Biochemist: Which surface does this 88-residue minibinder cover on the FKBP-type PPIase domain of Picosynechococcus trigger factor?

The target is: GDVAIADYEGRYVNDAGEEEEDIIPGTQAEDFSLDLEEGKFIPGFVDGFVGMKPEETKKFTVTFPEDYGNEEMAGKQVSFTVTLKELKSRELP

The starting binder is: GLLLAQRIARRAVRYYEREGYVLLDEYEEDGVYILVFRKKGTKRRMLVEIKVPSEDDPYLKKPQVSESYQMKDGKFYEPPSAAEFLDQ

Predicted complex (target, then binder):
């Protein structure tokens, strides 16, 4: 599976469709290594990376499932701003 | 490797216990050190996965900690999250 190295941050989206100013605690990372394996991420997150190239910044919104185990995030819309640093293929030599 | 992951795990346990979680299990699987927590008063579990740099993952440059939360289907799902206790 492919590995992405990315910076990202998430912000709630309010009822008017506007991003809130503050970054959601726990949704910010720098140089985070993401294994893009099937089934590990909430729906929509990995799809947001589709078509990105290194050094590209993209913003996309994910709706967290209502039954998500983190009560603060369950059912919320979150806008992620992602900067892709590297995209690498994990292959056996 | 494993020694570093275990040190990080001890810090994580202290952090999550202060946040109201109870440690249920810990184990290593496929190069990932895993802590299983349950928040007091709930039935759902949370996993904390600890990866440390190793020859098996040449793209990981620094220790990395993530949380995943159980949904009704019993499976665990991440958003990516950085565990802030590493910066204490």
């Amino acid at each position: 599976g492919d590995v992405a190295i990315a910076d990202y941050e998430g912000r709630y989206v309010n009822d008017a469709g506007e991003e809130e100013e503050d970054i959601i605690p726990g949704t910010q990372a720098e140089d985070f290594s993401l294994d893009l394996e099937e089934g590990k991420f909430i729906p929509g997150f990995v799809d947001g990376f589709v078509g990105m190239k290194p050094e590209e910044t993209k913003k996309f919104t994910v709706t967290f499932p209502e039954d998500y185990g983190n009560e603060e995030m369950a059912g919320k819309q979150v806008s992620f701003t992602v900067t892709l640093k590297e995209l690498k293929s994990r292959e056996l030599p | 490797g494993l020694l570093l992951a275990q040190r990080i795990a001890r810090r994580a346990v202290r952090y999550y216990e202060r946040e109201g979680y109870v440690l249920l299990d810990e184990y290593e699987e496929d190069g990932v050190y895993i802590l299983v927590f349950r928040k007091k008063g709930t039935k759902r579990r949370m996993l904390v996965e600890i990866k440390v740099p190793s020859e098996d993952d040449p793209y990981l440059k620094k220790p990395q900690v993530s949380e995943s939360y159980q949904m009704k289907d019993g499976k665990f799902y991440e958003p990516p999250s950085a565990a802030e206790f590493l910066d204490q």

Structural biologist: It covers the target's strand around F32 and S33, the loops at K40 to I42 and P65 to N70, and a patch formed by V3, K88 and R90. All structures and binding effects here are predicted from modelled interfaces, not measured. Each trial modifies the parent, meaning the best design so far.

Biochemist: Does V65M+Y69S+P80Y favour binding or disfavour it?

Structural biologist: The prediction disfavours it, so the parent stays. The binder's Y69 lies against target Y68, G69 and N70, while its V65 and P80 only graze the target. Losing that ring may matter, but the variant has no reliable pose to inspect.

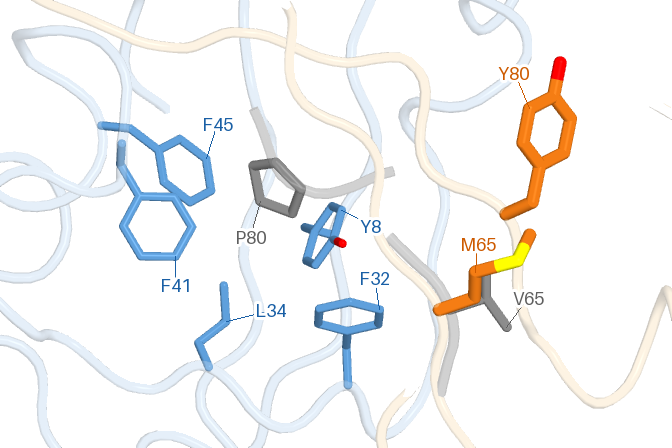
P80Y and V65M overlaid on the parent's pose near target Y8, F32 and F41, with old side chains gray, new ones orange and target residues blue. Only one of the repeated predictions is pictured each time, with dashes for its possible hydrogen bonds; only those that persist from model to model count as bonds in the text.

Biochemist: What's the verdict on R44V+Y59R+Q64M+Y77F?

Structural biologist: Unfavourable, with weaker predicted binding. The parent's R44, Y59 and Q64 hydrogen-bond to the target backbone at D67, S89 and S33, respectively, and its Y77 rests on target F41 and I42. Valine and methionine side chains cannot donate such bonds, though the new pose is too uncertain to assign blame.

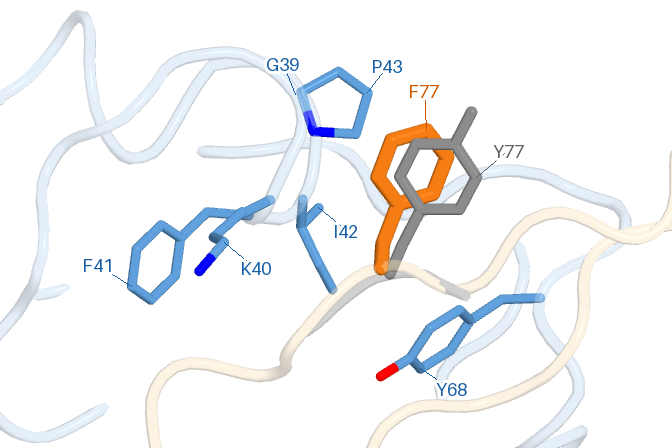
Y77F beside target F41, I42 and Y68.

Biochemist: Say what R44W+M71Y+K72Y+P80F does to the interaction.

Structural biologist: It is predicted to loosen it. The parent's R44, M71 and K72 all meet the target loop around D67. Aromatic rings might crowd that loop, but the variant cannot be placed with confidence.

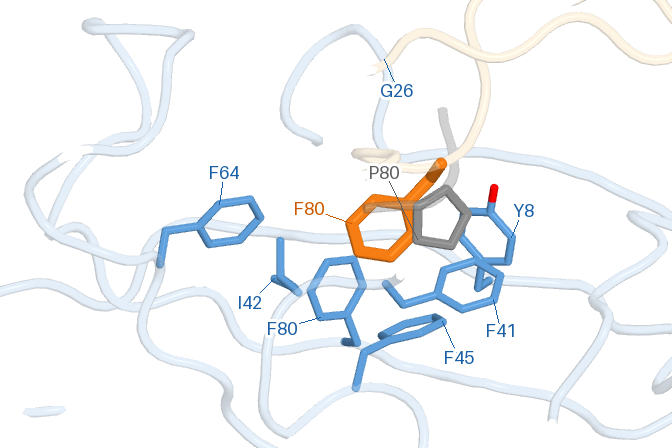
P80F near target Y8, F41 and F45.

Biochemist: Does Q64L+F76L+E78L bind more tightly or more loosely than the parent?

Structural biologist: More loosely, by prediction. Leucine cannot reproduce the side-chain hydrogen bond from binder Q64 to target S33. The parent's F76 makes little contact, and its E78 pairs backbone to backbone with target K40 and I42. Without a dependable pose, that pairing's fate is unknown.

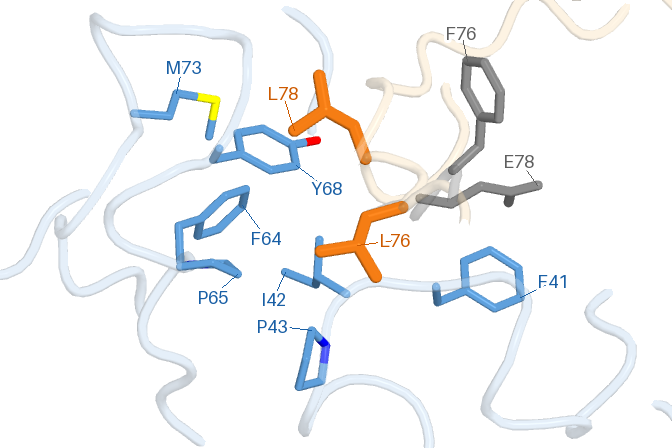
E78L and F76L with target F41, I42 and P43.

Biochemist: Characterise the effect of P58E+E67Y.

Structural biologist: Favourable: predicted binding improves, and this becomes the parent. Neither old residue has a steady target contact. Now binder E58 bonds through its backbone to target K88, while Y67, on a binder strand, lies against target G26 and hydrogen-bonds to its backbone. Glycine leaves the backbone accessible, which plausibly suits a flat ring. The salt bridge from binder D57 to target R90 is lost.

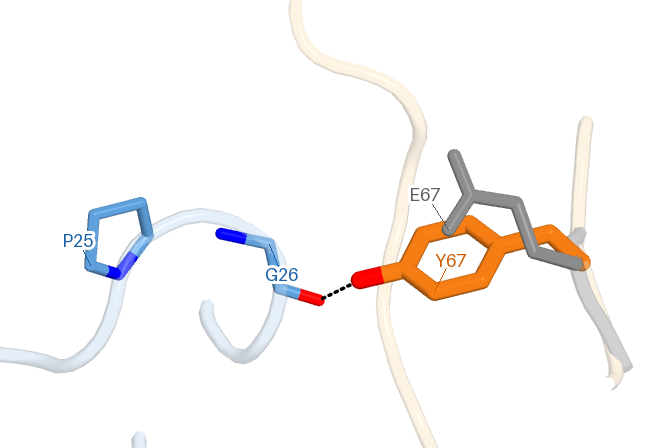
E67Y beside target P25 and G26.

Biochemist: Does P79Y+P80M+A82S+E84S favour binding or disfavour it?

Structural biologist: Neither, the prediction suggests, so the parent stays. Binder Y79 reaches beyond target F64 to G26, T27, Y68 and M73, and binder M80, like the proline, sits among target aromatics. Binder S82 remains peripheral. However, binder positions 67 and 84 lose hydrogen bonds to target G26, so gains and losses may cancel.

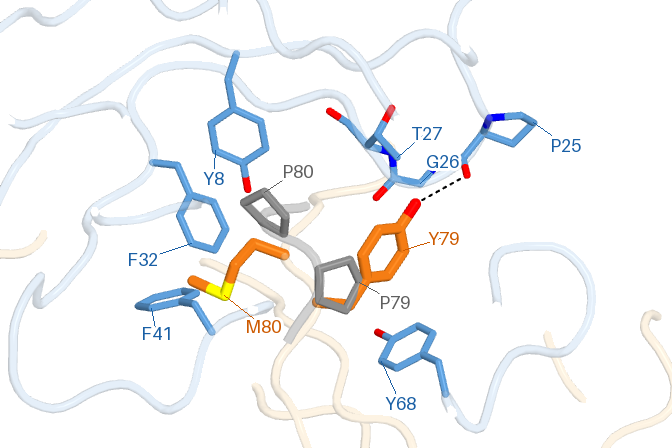
P80M and P79Y with target Y8, F32, F41 and Y68.

Biochemist: What's the verdict on E58R+Y59H+E78Q?

Structural biologist: Unfavourable, with weaker computed binding. Binder Y59 spans target V3, K88 and R90, whereas histidine reaches only K88. Binder position 58 loses its bond to that lysine, and Q78 keeps its backbone pairing but stops leaning on target K40. The reduced packing is a plausible cause.

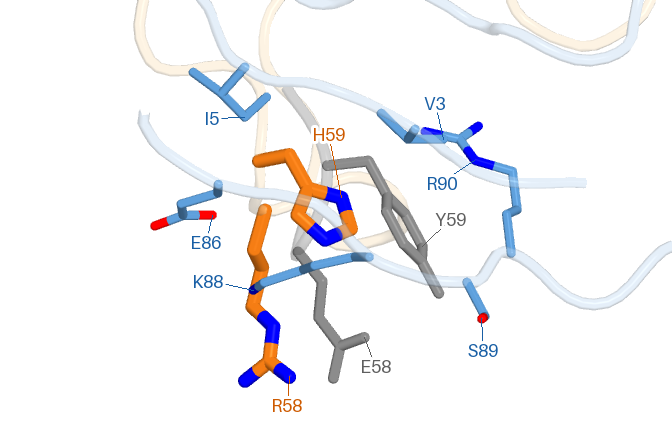
Y59H and E58R near target V3, K88 and R90.

Biochemist: Say what Y59G alone does to the interaction.

Structural biologist: It loosens the modelled interaction. No trustworthy pose emerges, but this single substitution isolates the binder's tyrosine. Its ring probably matters because it covers target V3 and the hydrocarbon stretches of K88 and R90, although glycine may also make the binder loop too flexible.

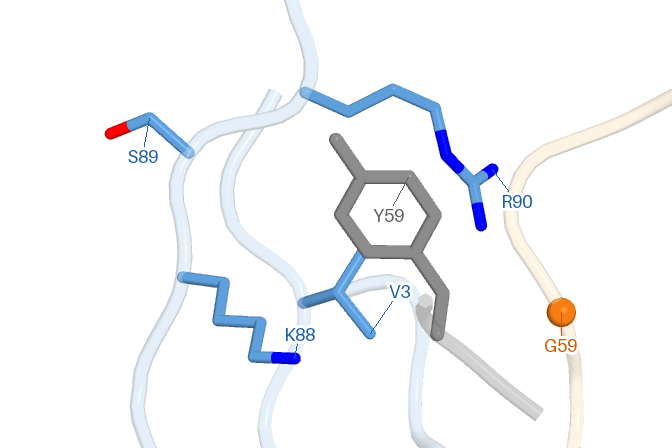
Y59G overlaid on the parent's pose beside target V3, K88 and R90.

Biochemist: Is Y67R+Y69E+Q70Y tighter or looser than the parent?

Structural biologist: Far looser, in the prediction. The binder gives up Y67 on target G26 and Y69 on target Y68 to N70, while its Q70 has little contact to lose. Flexible, charged side chains may cover these loops poorly, but the new arrangement is unresolved.

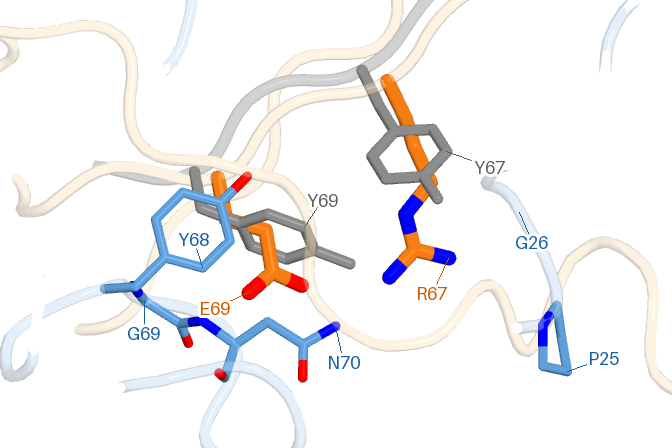
Y69E and Y67R overlaid on the parent's pose near target G26, Y68 and N70.

Biochemist: Characterise the effect of K72Y.

Structural biologist: Very unfavourable: predicted binding suffers badly. Binder K72 lies against target D67, and the tyrosine variant finds no convincing pose. A bulky ring may fit poorly where a flexible chain sits comfortably.

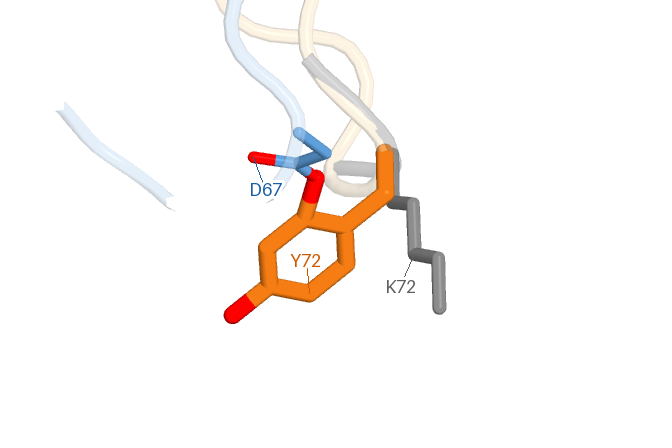
K72Y beside target D67.

Biochemist: Does Q70E+Y77F+P79V+S81A favour binding or disfavour it?

Structural biologist: The prediction favours it, and all four substitutions enter the parent. Where binder Y77 touches just target I42, F77 contacts G39, F41, I42 and P43, and its backbone bonds to target Y68. Binder V79 adds target M73 to the F64 contact, binder E70 pairs with target G69 through the backbone, and binder A81 keeps a backbone bond to target Y8. Better hydrophobic packing is a likely contributor, though no substitution is isolated.

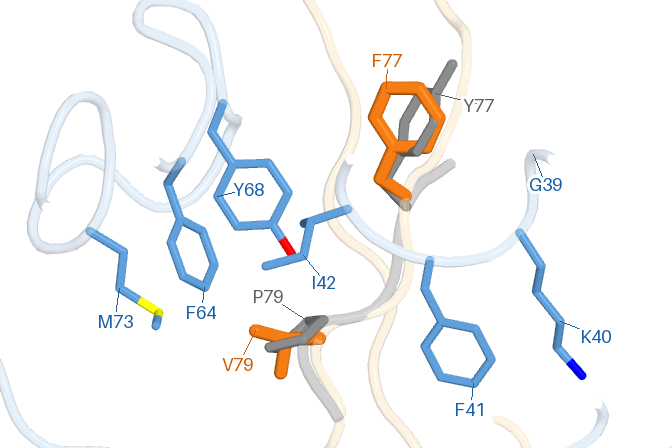
Y77F and P79V among target F41, I42, F64 and M73.

Biochemist: What's the verdict on K72E+E78D?

Structural biologist: Neutral. Predicted binding is about the same, and the parent stays. Binder E72 retains its backbone bond and packing with target D67 despite their like charges. Binder D78 keeps the backbone pairing but loses a salt bridge to target K40. Charge matching seems secondary at these positions.

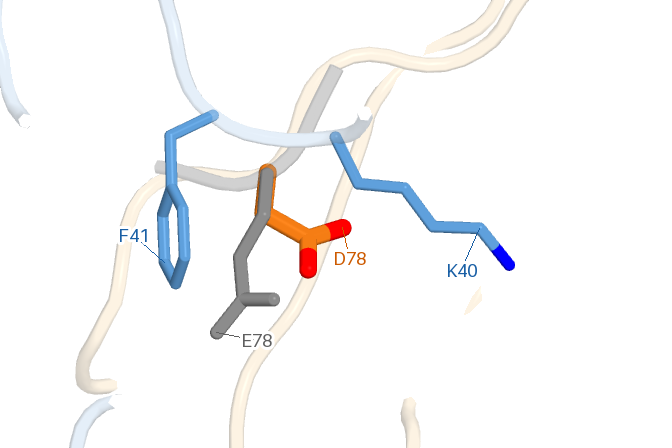
E78D beside target K40 and F41.

Biochemist: Say what S54D+V65I+E78R does to the interaction.

Structural biologist: It tightens the modelled interaction, giving a new parent. Binder position 54 still lacks steady contact, and I65, like valine, just brushes target F32. Binder R78 keeps the backbone pairing and packing while losing the salt bridge to target K40. Elsewhere, binder Y67 regains target G26 and binder V79 reaches target I42, so the benefit may be indirect.

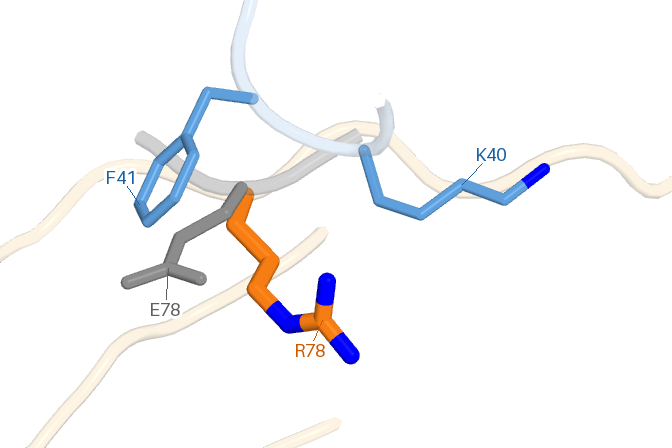
E78R beside target K40 and F41.

Biochemist: Does R78M+A81V bind more tightly or more loosely than that parent?

Structural biologist: More loosely, as modelled. Binder M78 keeps its backbone bonds but no longer rests against target K40. Binder V81 loses alanine's backbone bond to target Y8, perhaps because a branched side chain needs more room. Either could be responsible.

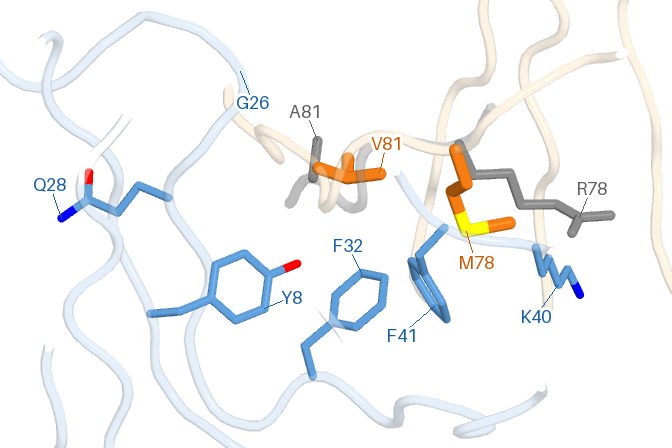
R78M and A81V with target Y8, F32, K40 and F41.

Biochemist: Characterise the effect of Y59R+E70R+R78K.

Structural biologist: Strongly unfavourable: computed binding falls sharply. Binder R59 loses the packing on target K88 and brings positive charge close to target R90, while binder E58 and K61 also shed contacts. Binder positions 70 and 78 keep their backbone bonds, and K78 gains a salt bridge to target E38, so I suspect the disruption around position 59.

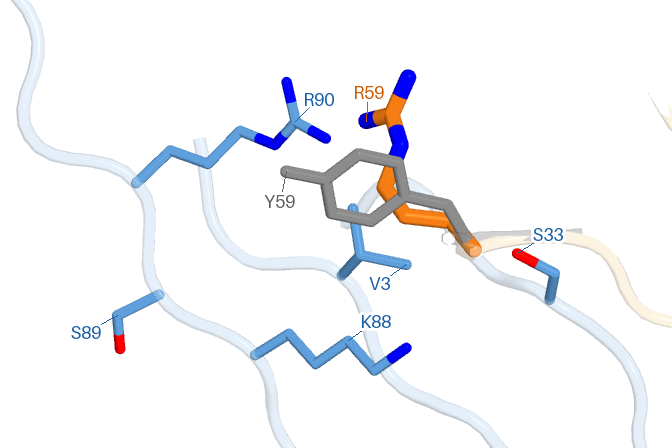
Y59R near target V3, K88 and R90.

Biochemist: Does R44K+Y59F+K61G+P80I favour binding or disfavour it?

Structural biologist: The prediction disfavours it heavily. Binder K44 and F59 preserve the earlier contacts. K61G, however, removes packing on target I5 and a salt bridge to target E86, and P80I loses the backbone bond to target Y8 and contact with target F32. Those two substitutions look the likelier causes.

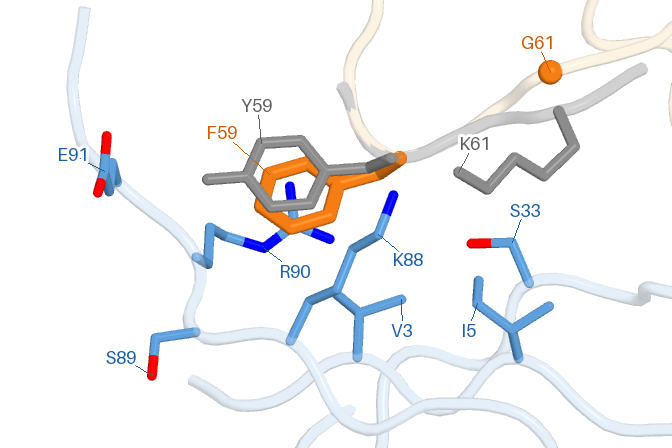
Y59F and K61G near target V3, I5, K88 and R90.

Biochemist: What's the verdict on L60S+E70N+F76Q?

Structural biologist: Unfavourable, with much weaker predicted binding. Binder positions 60 and 76 only skim the target before and after, and position 70 keeps its backbone bond. Yet binder K61 loses its hold on target I5 and E86. The replaced hydrophobic residues may help shape the binder's loops.

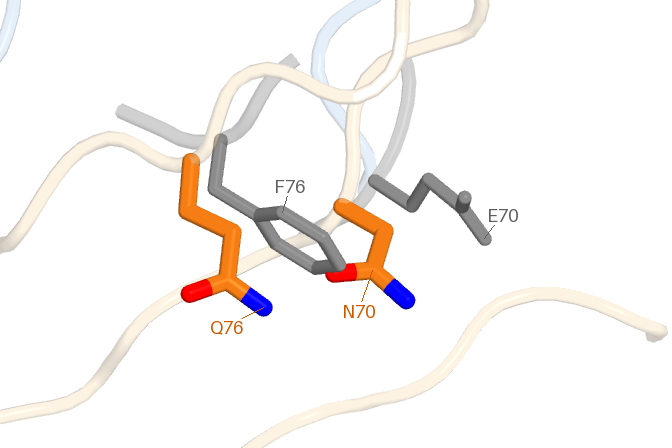
E70N and F76Q, with no target residue near enough to draw.

Biochemist: Say what L3S does to the interaction.

Structural biologist: It is predicted to tighten it, and the substitution is carried forward. Neither leucine nor serine at this position near the binder's N-terminus makes steady target contact, so the contacts don't explain the gain.

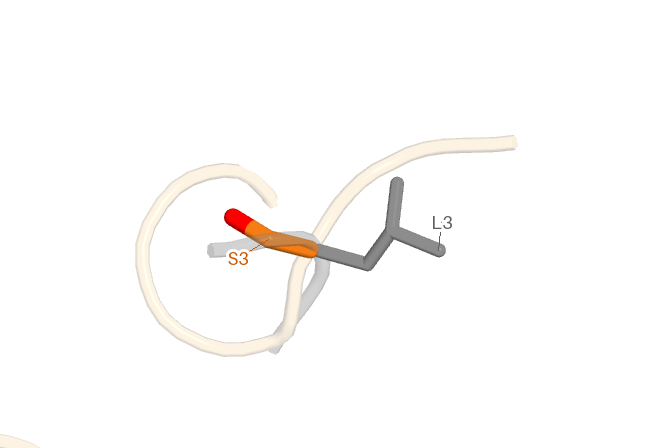
L3S, with no target residue near enough to draw.

Biochemist: Is Y59D+F77Y tighter or looser than the parent?

Structural biologist: Far looser, by prediction. Binder D59 forms a salt bridge to target K88, but forfeits the ring's packing and approaches the like-charged target E86. Binder K61 again loses target I5 and E86. Binder Y77 keeps target F41 and I42 but loses K40, P43, P65 and the bond to Y68. Both sites probably contribute.

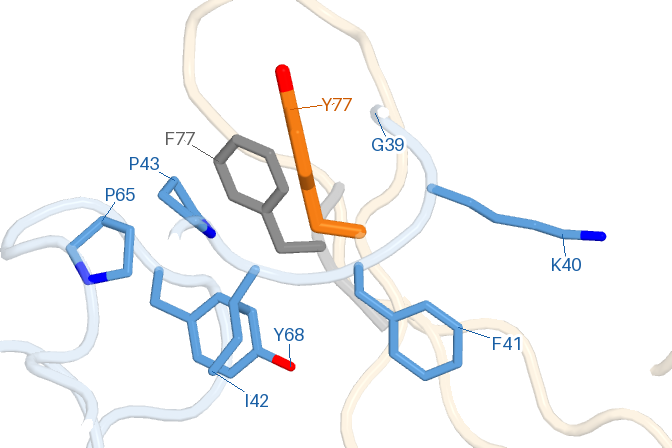
F77Y near target F41, I42, P43 and P65.

Biochemist: Which design is best overall?

Structural biologist: The one carrying L3S+S54D+P58E+V65I+E67Y+Q70E+Y77F+E78R+P79V+S81A. It is predicted to bind far better than the starting design, with a confidently modelled interface.

Its sequence is: GLSLAQRIARRAVRYYEREGYVLLDEYEEDGVYILVFRKKGTKRRMLVEIKVPDEDDEYLKKPQISYSYEMKDGKFFRVPAAAEFLDQ

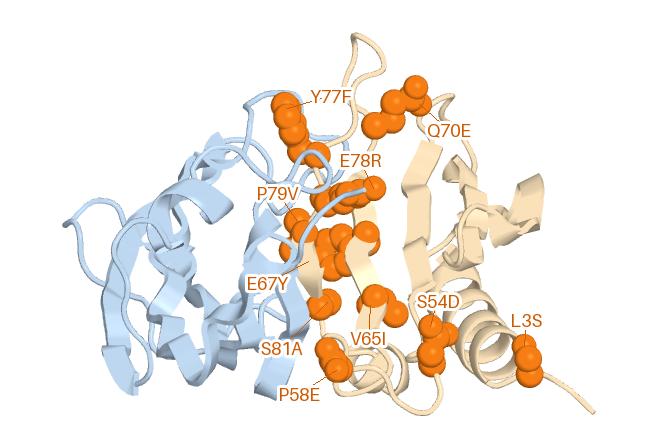
The final complex, with the target pale blue, the binder pale orange and side chains that differ from the start as orange spheres.

Biochemist: What does this target want from a binder?

Structural biologist: The predictions favour aromatic rings at several sites: binder Y59 on target V3, K88 and R90, binder Y67 on target G26, binder Y69 on the target's Y68 loop, and binder F77 around target F41 and I42. They favour compact, nonpolar residues at binder positions 79 to 81, facing target F64, F45 and Y8, and a lysine at 61 that reaches target I5 and E86. Binder positions 70, 72 and 78 bond through their backbones, and the last two appear to accept flexible side chains of either charge.

They argue against a ring at binder position 72, a small or charged residue at 59, and trading broad packing for a salt bridge. They also suggest care with the binder's Q64, L60 and F76. Most of these preferences come from combined substitutions, so the firmest predicted warnings are against Y59G and K72Y.